Designing a minibinder for a universal stress protein

How does a small helical protein grip a surface that mixes greasy side chains, charges and exposed backbone? Covering hydrophobic groups is favorable, but any polar group taken out of water needs a new partner. This site, on a member of the universal stress protein family, poses that problem across helices, a loop and a strand.

Target sequence: MHKNVLVCVTQQKTCENLIEHGVELSRDEGSQLYVIHVVNENDKLLYNLSDGDALEYLFEITKDVGANLVVKRSKDVAKAIVDFAVEKDITHIVLGNSKTIDTANNFSMKLQKKLPDVVFVS

Starting binder, 68 residues: NNEEEEDEGVDMPLVMEIVREFIEYVRQGVSPEEAFQRILDKYEDILTQARYLMAVRRRARRWVEENQ

Nothing here is measured: the structures are predictions, and the binding changes come from a computational model that scores them. Each variant makes replacements in the template, the best binder so far. Residues belong to the binder unless identified as the target's.

1. What happens with Glu6→Leu in helix 1 and Gln49→Glu in a loop? Result: a predicted gain, and both replacements enter the template. Glu6 has no steady partner, whereas Leu6 rests against target Phe59. Position 49 only grazes target Leu69 with either side chain. Covering the aromatic ring with leucine is the likelier explanation, although the two replacements are not tested separately here.

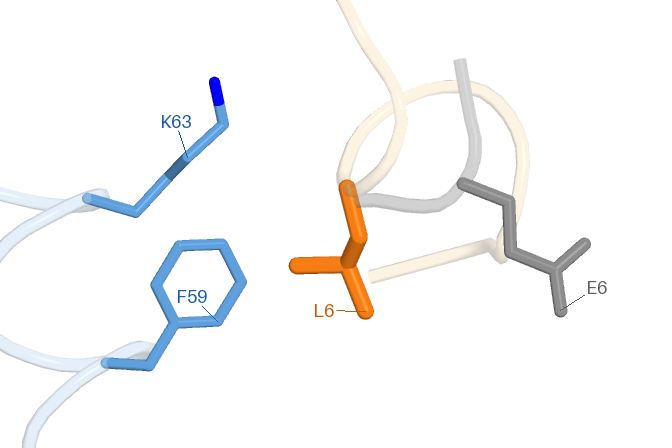
Glu6→Leu near target Phe59 and Lys63, with the old binder laid onto the new pose, the old side chain gray, the new one orange and target residues blue. Here and below, any dashes link polar atoms that lie close in one sampled model; the description keeps to bonds found in a majority of the models.

2. How does Leu40→Met in helix 3 fare? Result: it is predicted to be tolerated, with no real change, and the template keeps leucine. Both side chains lie against target Tyr47. Methionine is more flexible but similar in size and greasiness, so it probably does much the same job.

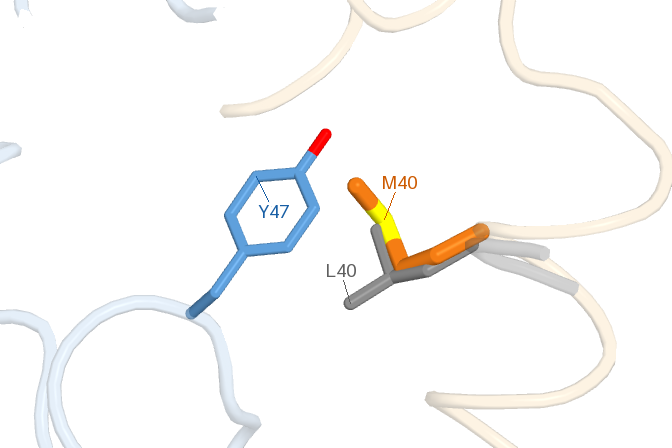
Leu40→Met beside target Tyr47.

3. What does Met54→Tyr do in helix 4? Result: a large predicted loss. Met54 fits against Leu55, Glu56 and Phe59 on a target helix, while the tyrosine variant cannot be placed reliably on the target. A flexible chain may follow this surface in a way that a broad, rigid ring cannot.

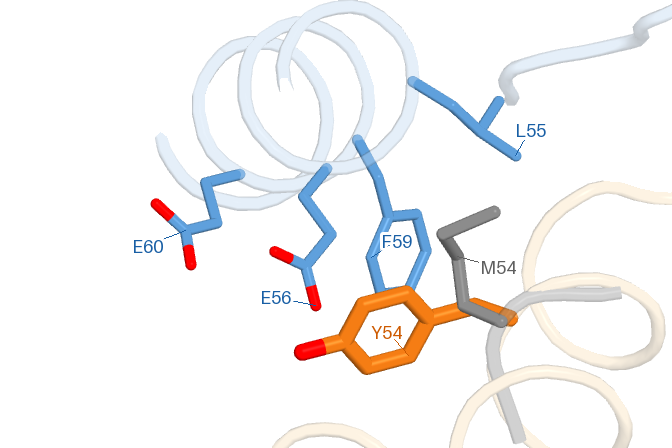
Met54→Tyr with target Leu55, Glu56, Phe59 and Glu60.

4. What if Leu40→Ile in helix 3 accompanies Ala50→Phe in helix 4? Result: the variant scores far below the template. Leu40 normally meets target Tyr47, while Ala50 nestles against target Phe59 and Leu69 and shares a backbone hydrogen bond with the latter. No dependable complex emerges for the variant. Phenylalanine may be too large where the backbones approach so closely, but isoleucine could also contribute.

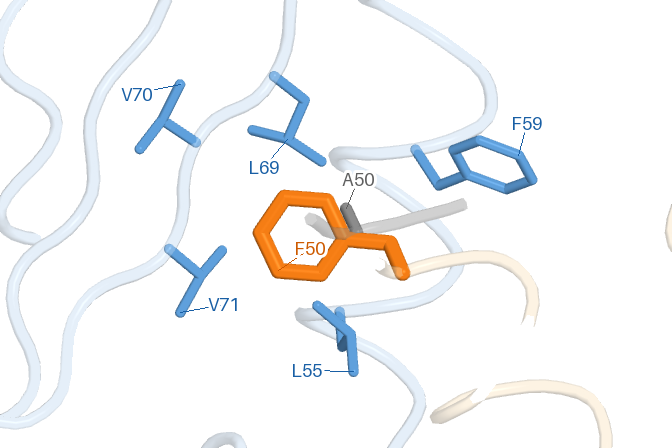
Ala50→Phe among target Leu55, Phe59, Leu69, Val70 and Val71.

5. How do Pro13→Lys in helix 2 and Thr48→Ser in helix 3 compare with the template? Result: predicted binding is about level, and neither is kept. Position 13 has no lasting target contact in either form. Ser48 retains threonine's backbone hydrogen bond to target Val71 and also touches target Lys72. A bond between backbones can plausibly survive such a modest side-chain change.

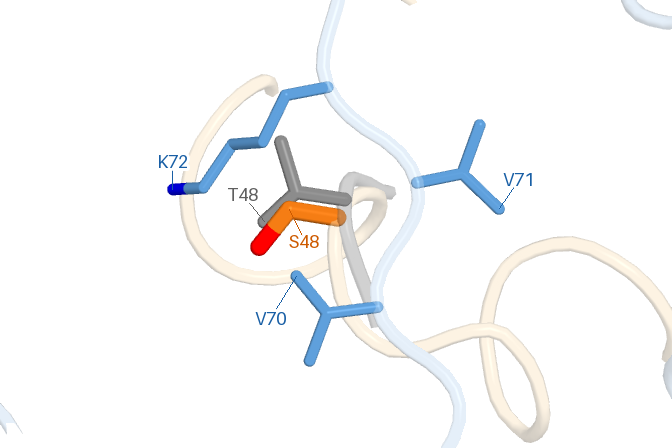
Thr48→Ser alongside target Val70, Val71 and Lys72.

6. What follows from Arg57→Gln in helix 4? Result: a better predicted binder, which becomes the template. Arg57 hydrogen-bonds to the backbone of target Asn48 and Leu49 and forms a salt bridge with target Glu56. The shorter, neutral glutamine instead bonds to the backbone of target Leu46 and lies against target Leu46 and Leu49. The whole binder shifts: Phe22 moves from target Leu49 to Leu46, Phe36 reaches target Leu45, and Glu5 gains a backbone hydrogen bond with target Lys63, while Glu33 lets go of the target loop. The benefit may therefore come from the new arrangement as a whole.

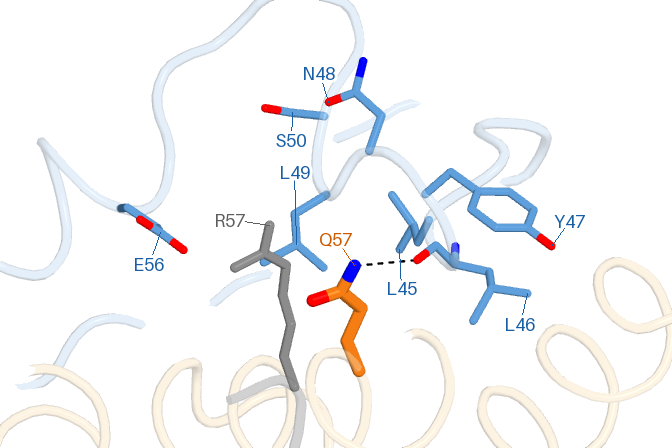
Arg57→Gln with target Leu45 through Ser50 and Glu56.

7. What is the effect of Gln37→Arg in helix 3 with Glu49→Leu in the loop? Result: the pair is expected to hurt badly. In the template, Gln37 hydrogen-bonds to the backbone of target Glu41, and Glu49 hardly reaches target Leu69. The variant's position on the target is uncertain. Losing the glutamine's bond is one possible cause, though the loop replacement cannot be excluded.

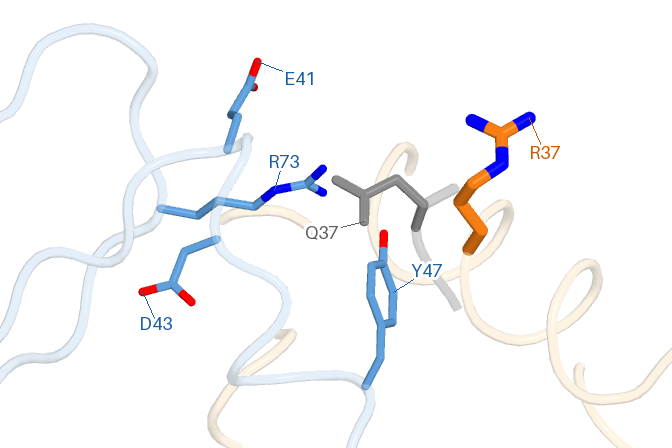
Gln37→Arg near target Glu41, Asp43, Tyr47 and Arg73.

8. How does the binder respond to Phe36→His and Leu40→Arg, both in helix 3? Result: they are predicted to be severely damaging. Phe36 covers target Leu45 and Leu46, while Leu40 contacts target Leu45 and Arg73, with a backbone hydrogen bond to the latter. The variant has no trustworthy docking. It probably suffers from making a greasy patch polar and bringing a positive charge near the target's arginine.

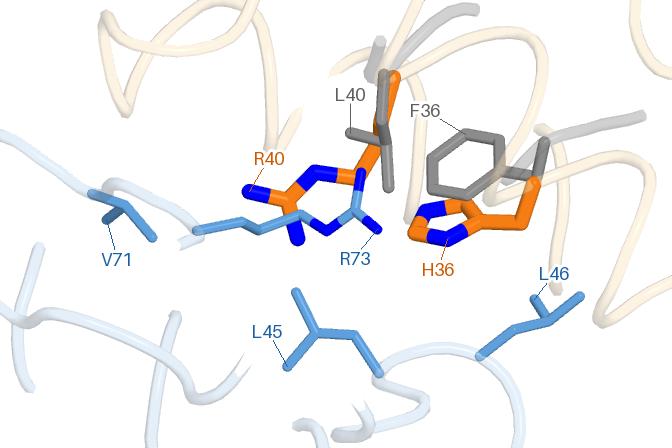
Leu40→Arg and Phe36→His with target Leu45, Leu46, Val71 and Arg73.

9. What about Phe36→Gln in helix 3 with Val64→Phe in helix 4? Result: no appreciable predicted change, so the template stands. Gln36 stays against target Leu45 and Leu46 and hydrogen-bonds to their backbone and that of target Asp43. Phe64 lies on target Tyr47 and Leu49, where valine only brushes the tyrosine. Elsewhere, Gln37 trades target Glu41 for Arg73, and Leu40 loses contacts. The gains and losses may simply cancel.

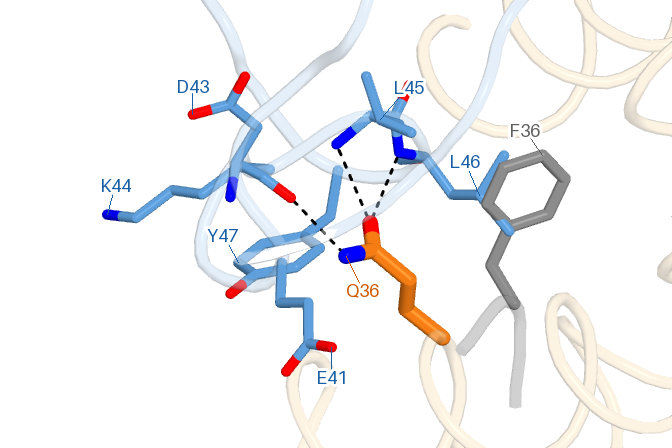
Phe36→Gln beside target Glu41 and Asp43 through Tyr47.

10. Where do Phe22→Tyr in helix 2 and Leu53→Arg in helix 4 lead? Result: to a much poorer predicted binder. Phe22 ordinarily touches target Leu46, and Leu53 sits against target Leu49 and Val71. The model cannot settle on a bound arrangement for the variant. Both replacements bring polar groups to hydrophobic contacts, and burying arginine's charge is likely to be especially costly.

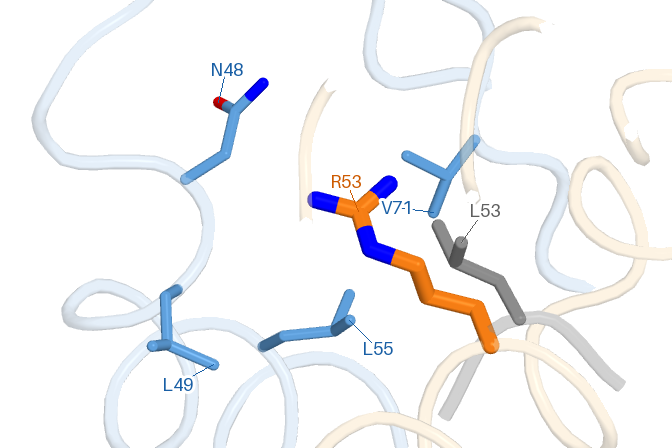
Leu53→Arg among target Asn48, Leu49, Leu55 and Val71.

11. What comes of Leu6→Phe in helix 1 plus Val64→Ala in helix 4? Result: predicted binding falls steeply. Leu6 covers target Phe59, Val64 makes only glancing contact with target Tyr47, and the variant yields no reliable complex. These modest contacts do not readily explain so large a loss.

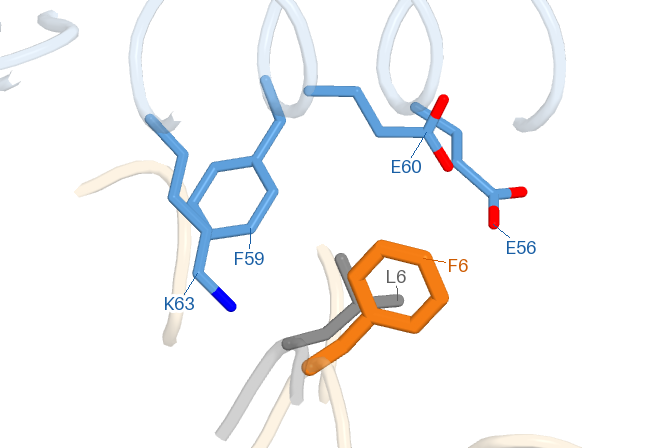
Leu6→Phe near target Glu56, Phe59, Glu60 and Lys63.

12. How does Gln37→Leu in helix 3 fare on its own? Result: it scores far below the template. Leucine's side chain cannot reproduce glutamine's hydrogen bond to the backbone of target Glu41, and the binder's placement becomes doubtful. Together with variant 7, this suggests that this template depends on the reach and hydrogen bonding of the amide.

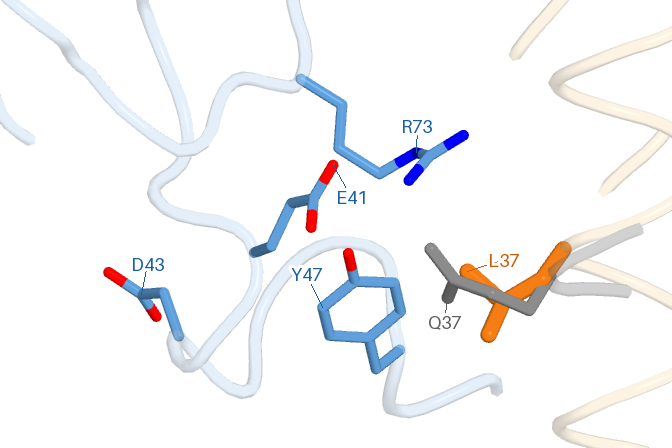
Gln37→Leu with target Glu41, Asp43, Tyr47 and Arg73.

13. What happens when Phe36→Val in helix 3 joins Leu53→Trp in helix 4? Result: a heavy predicted loss. The template sets Phe36 against target Leu45 and Leu46, and Leu53 against target Leu49 and Val71, but the variant finds no convincing fit. Both new residues are hydrophobic, so shape is the likely problem: valine may leave a gap, and tryptophan may crowd its neighbors.

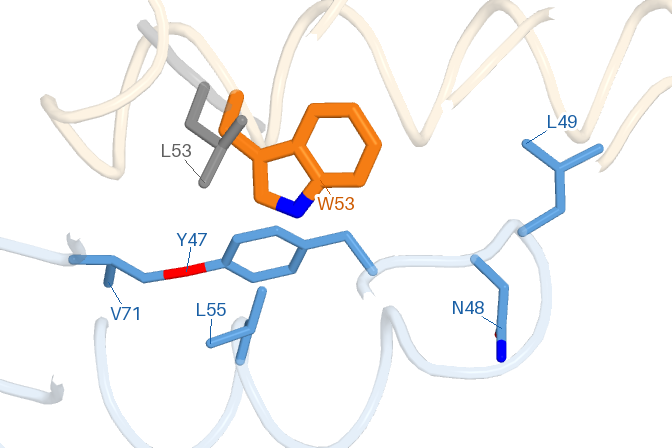
Leu53→Trp among target Tyr47, Asn48, Leu49, Leu55 and Val71.

14. What do Leu6→Glu in helix 1 and Gln57→Arg in helix 4 do together? Result: restoring these starting residues is expected to hurt. Glu6 gives up the contact with target Phe59. Arg57 bonds to the backbone of target Asn48 instead of Leu46, and the binder shifts, returning Phe22 and Glu33 to the target loop. The loss agrees with variants 1 and 6, but cannot be divided between the replacements.

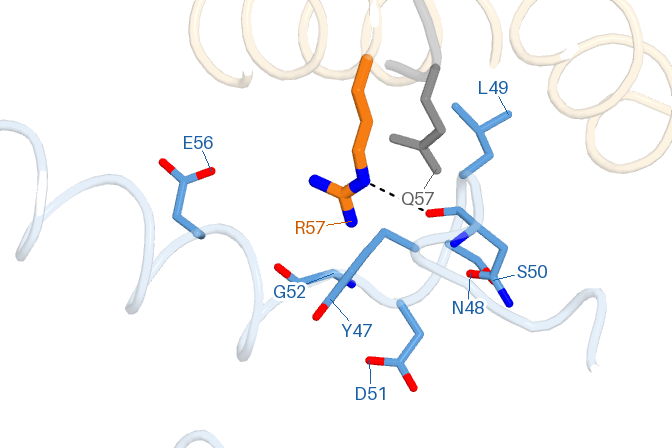
Gln57→Arg with target Tyr47 through Gly52 and Glu56.

15. What does Leu53→Ile in helix 4 change? Result: it is predicted to be highly damaging. Leucine contacts target Leu49 and Val71, whereas its isomer leaves the complex without a dependable geometry. Isoleucine branches closer to the backbone, which may spoil the fit or strain the helix. Along with variants 10 and 13, this points to a need for leucine's particular shape.

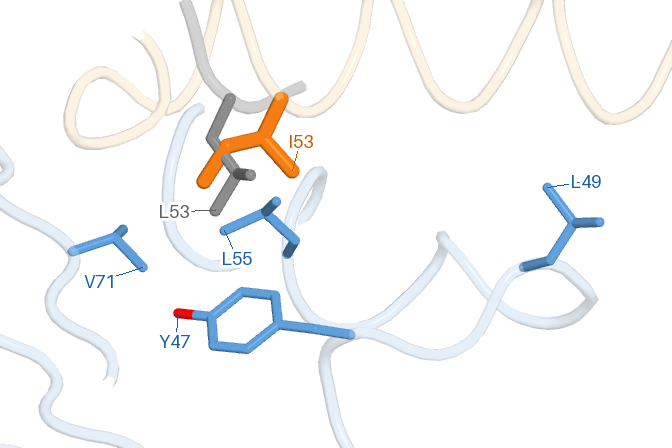
Leu53→Ile beside target Tyr47, Leu49, Leu55 and Val71.

16. How does Asp41→Tyr in helix 3 compare? Result: a poorer predicted binder. Asp41 forms a salt bridge with target Arg73, while tyrosine finds no steady partner. Leu40 also loses its backbone hydrogen bond to that arginine, and Gln37 changes partners. Removing the charge pair is the simplest explanation.

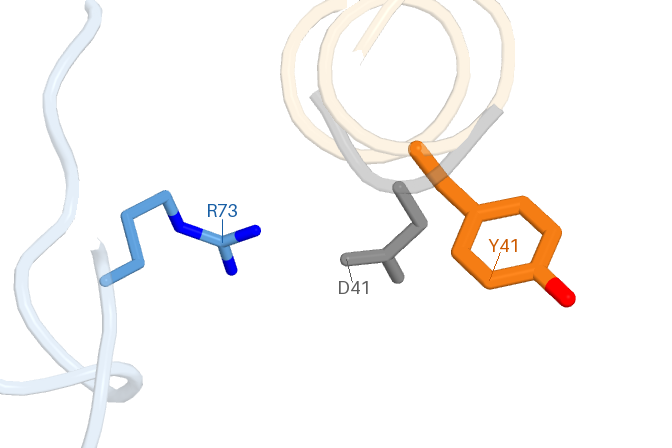
Asp41→Tyr near target Arg73.

17. What if Leu40→Trp in helix 3 is combined with Gln57→Arg in helix 4? Result: a large predicted gain, and both enter the template. Where leucine touches target Leu45 and Arg73, the broad tryptophan ring spans target Leu46, Tyr47, Val71 and Arg73, linking helix and strand. Arg57 exchanges glutamine's bond to target Leu46 for bonds to the backbone of target Asn48, Leu49 and Asp51, plus a salt bridge with target Glu56. The binder shifts, bringing Phe22 onto target Leu49 and Phe36 onto target Tyr47 and Leu49. This sequence differs from variant 1 only by Trp40, which supports tryptophan as the source of the advance over that earlier template. Its effect alongside Gln57 is untested.

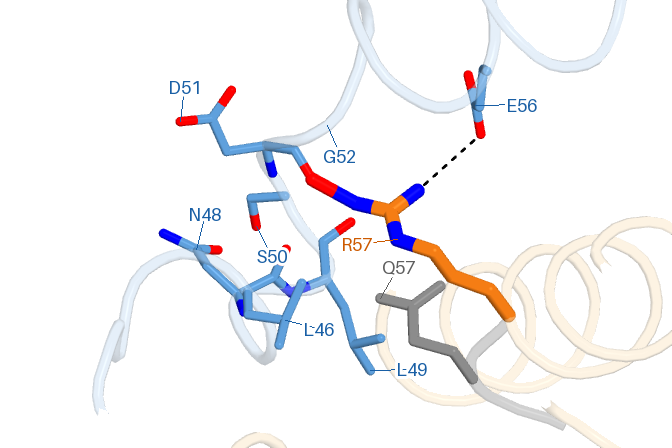
Gln57→Arg with target Leu46, Asn48 through Gly52, and Glu56.

18. What follows from Glu44→Trp and Thr48→Lys, both in helix 3? Result: the variant scores far below the template. Glu44's salt bridge with target Arg73 gives way to a faint tryptophan contact with target Val71. Lys48 loses threonine's hydrogen bonds to the backbone of that valine, and the binder moves, drawing Phe22 and Phe36 off target Leu49. A loosened hold on the strand probably matters, but either replacement could be responsible.

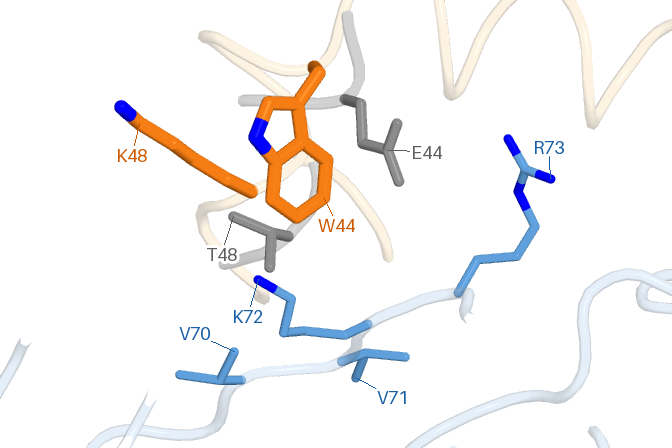
Thr48→Lys and Glu44→Trp alongside target Val70 through Arg73.

The best design is variant 17, a far better predicted binder than the start, with a confidently modelled interface. It carries Glu6→Leu, Leu40→Trp and Gln49→Glu, and position 57 is back to its original arginine.

Final binder: NNEEELDEGVDMPLVMEIVREFIEYVRQGVSPEEAFQRIWDKYEDILTEARYLMAVRRRARRWVEENQ

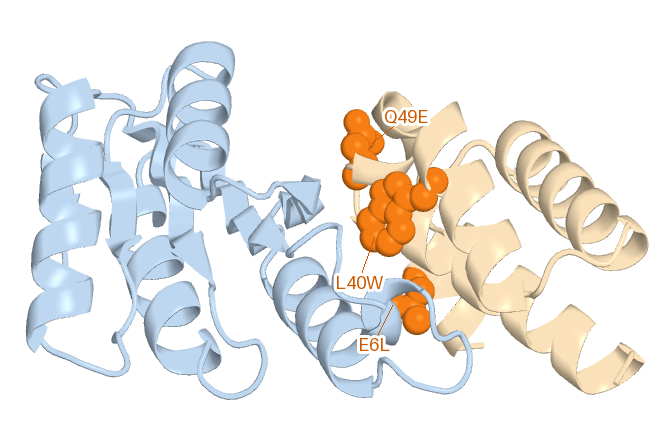
The whole final complex, with the target pale blue, the binder pale orange and side chains that differ from the start as orange spheres.

What does this target want from a binder? The predictions favor hydrophobic side chains matched in size to each part of the site. Trp40 bridges target Tyr47 and the strand, and Leu53 fits against target Val71. Leu6, small Ala50 and flexible Met54 gather around target Phe59. Phe22 and Phe36 cover target Leu49, although an earlier template tolerates Gln36 when paired with Phe64.

Around this packing, the predictions favor specific polar partners. Positions 48 and 50 pair their backbone with target Val71 and Leu69, and the acids Asp41 and Glu44 meet target Arg73. With Trp40 present, Arg57 ties into the target's loop backbone and Glu56; with Leu40, glutamine scores higher there.

The predictions argue against tyrosine at 41 or 54, leucine at 37, and even isoleucine at 53. Less directly, because the evidence comes from paired replacements, they discourage bulk at 50, positive charge at 40 or 53, and large substitutes at 44 and 48 beside the target's strand.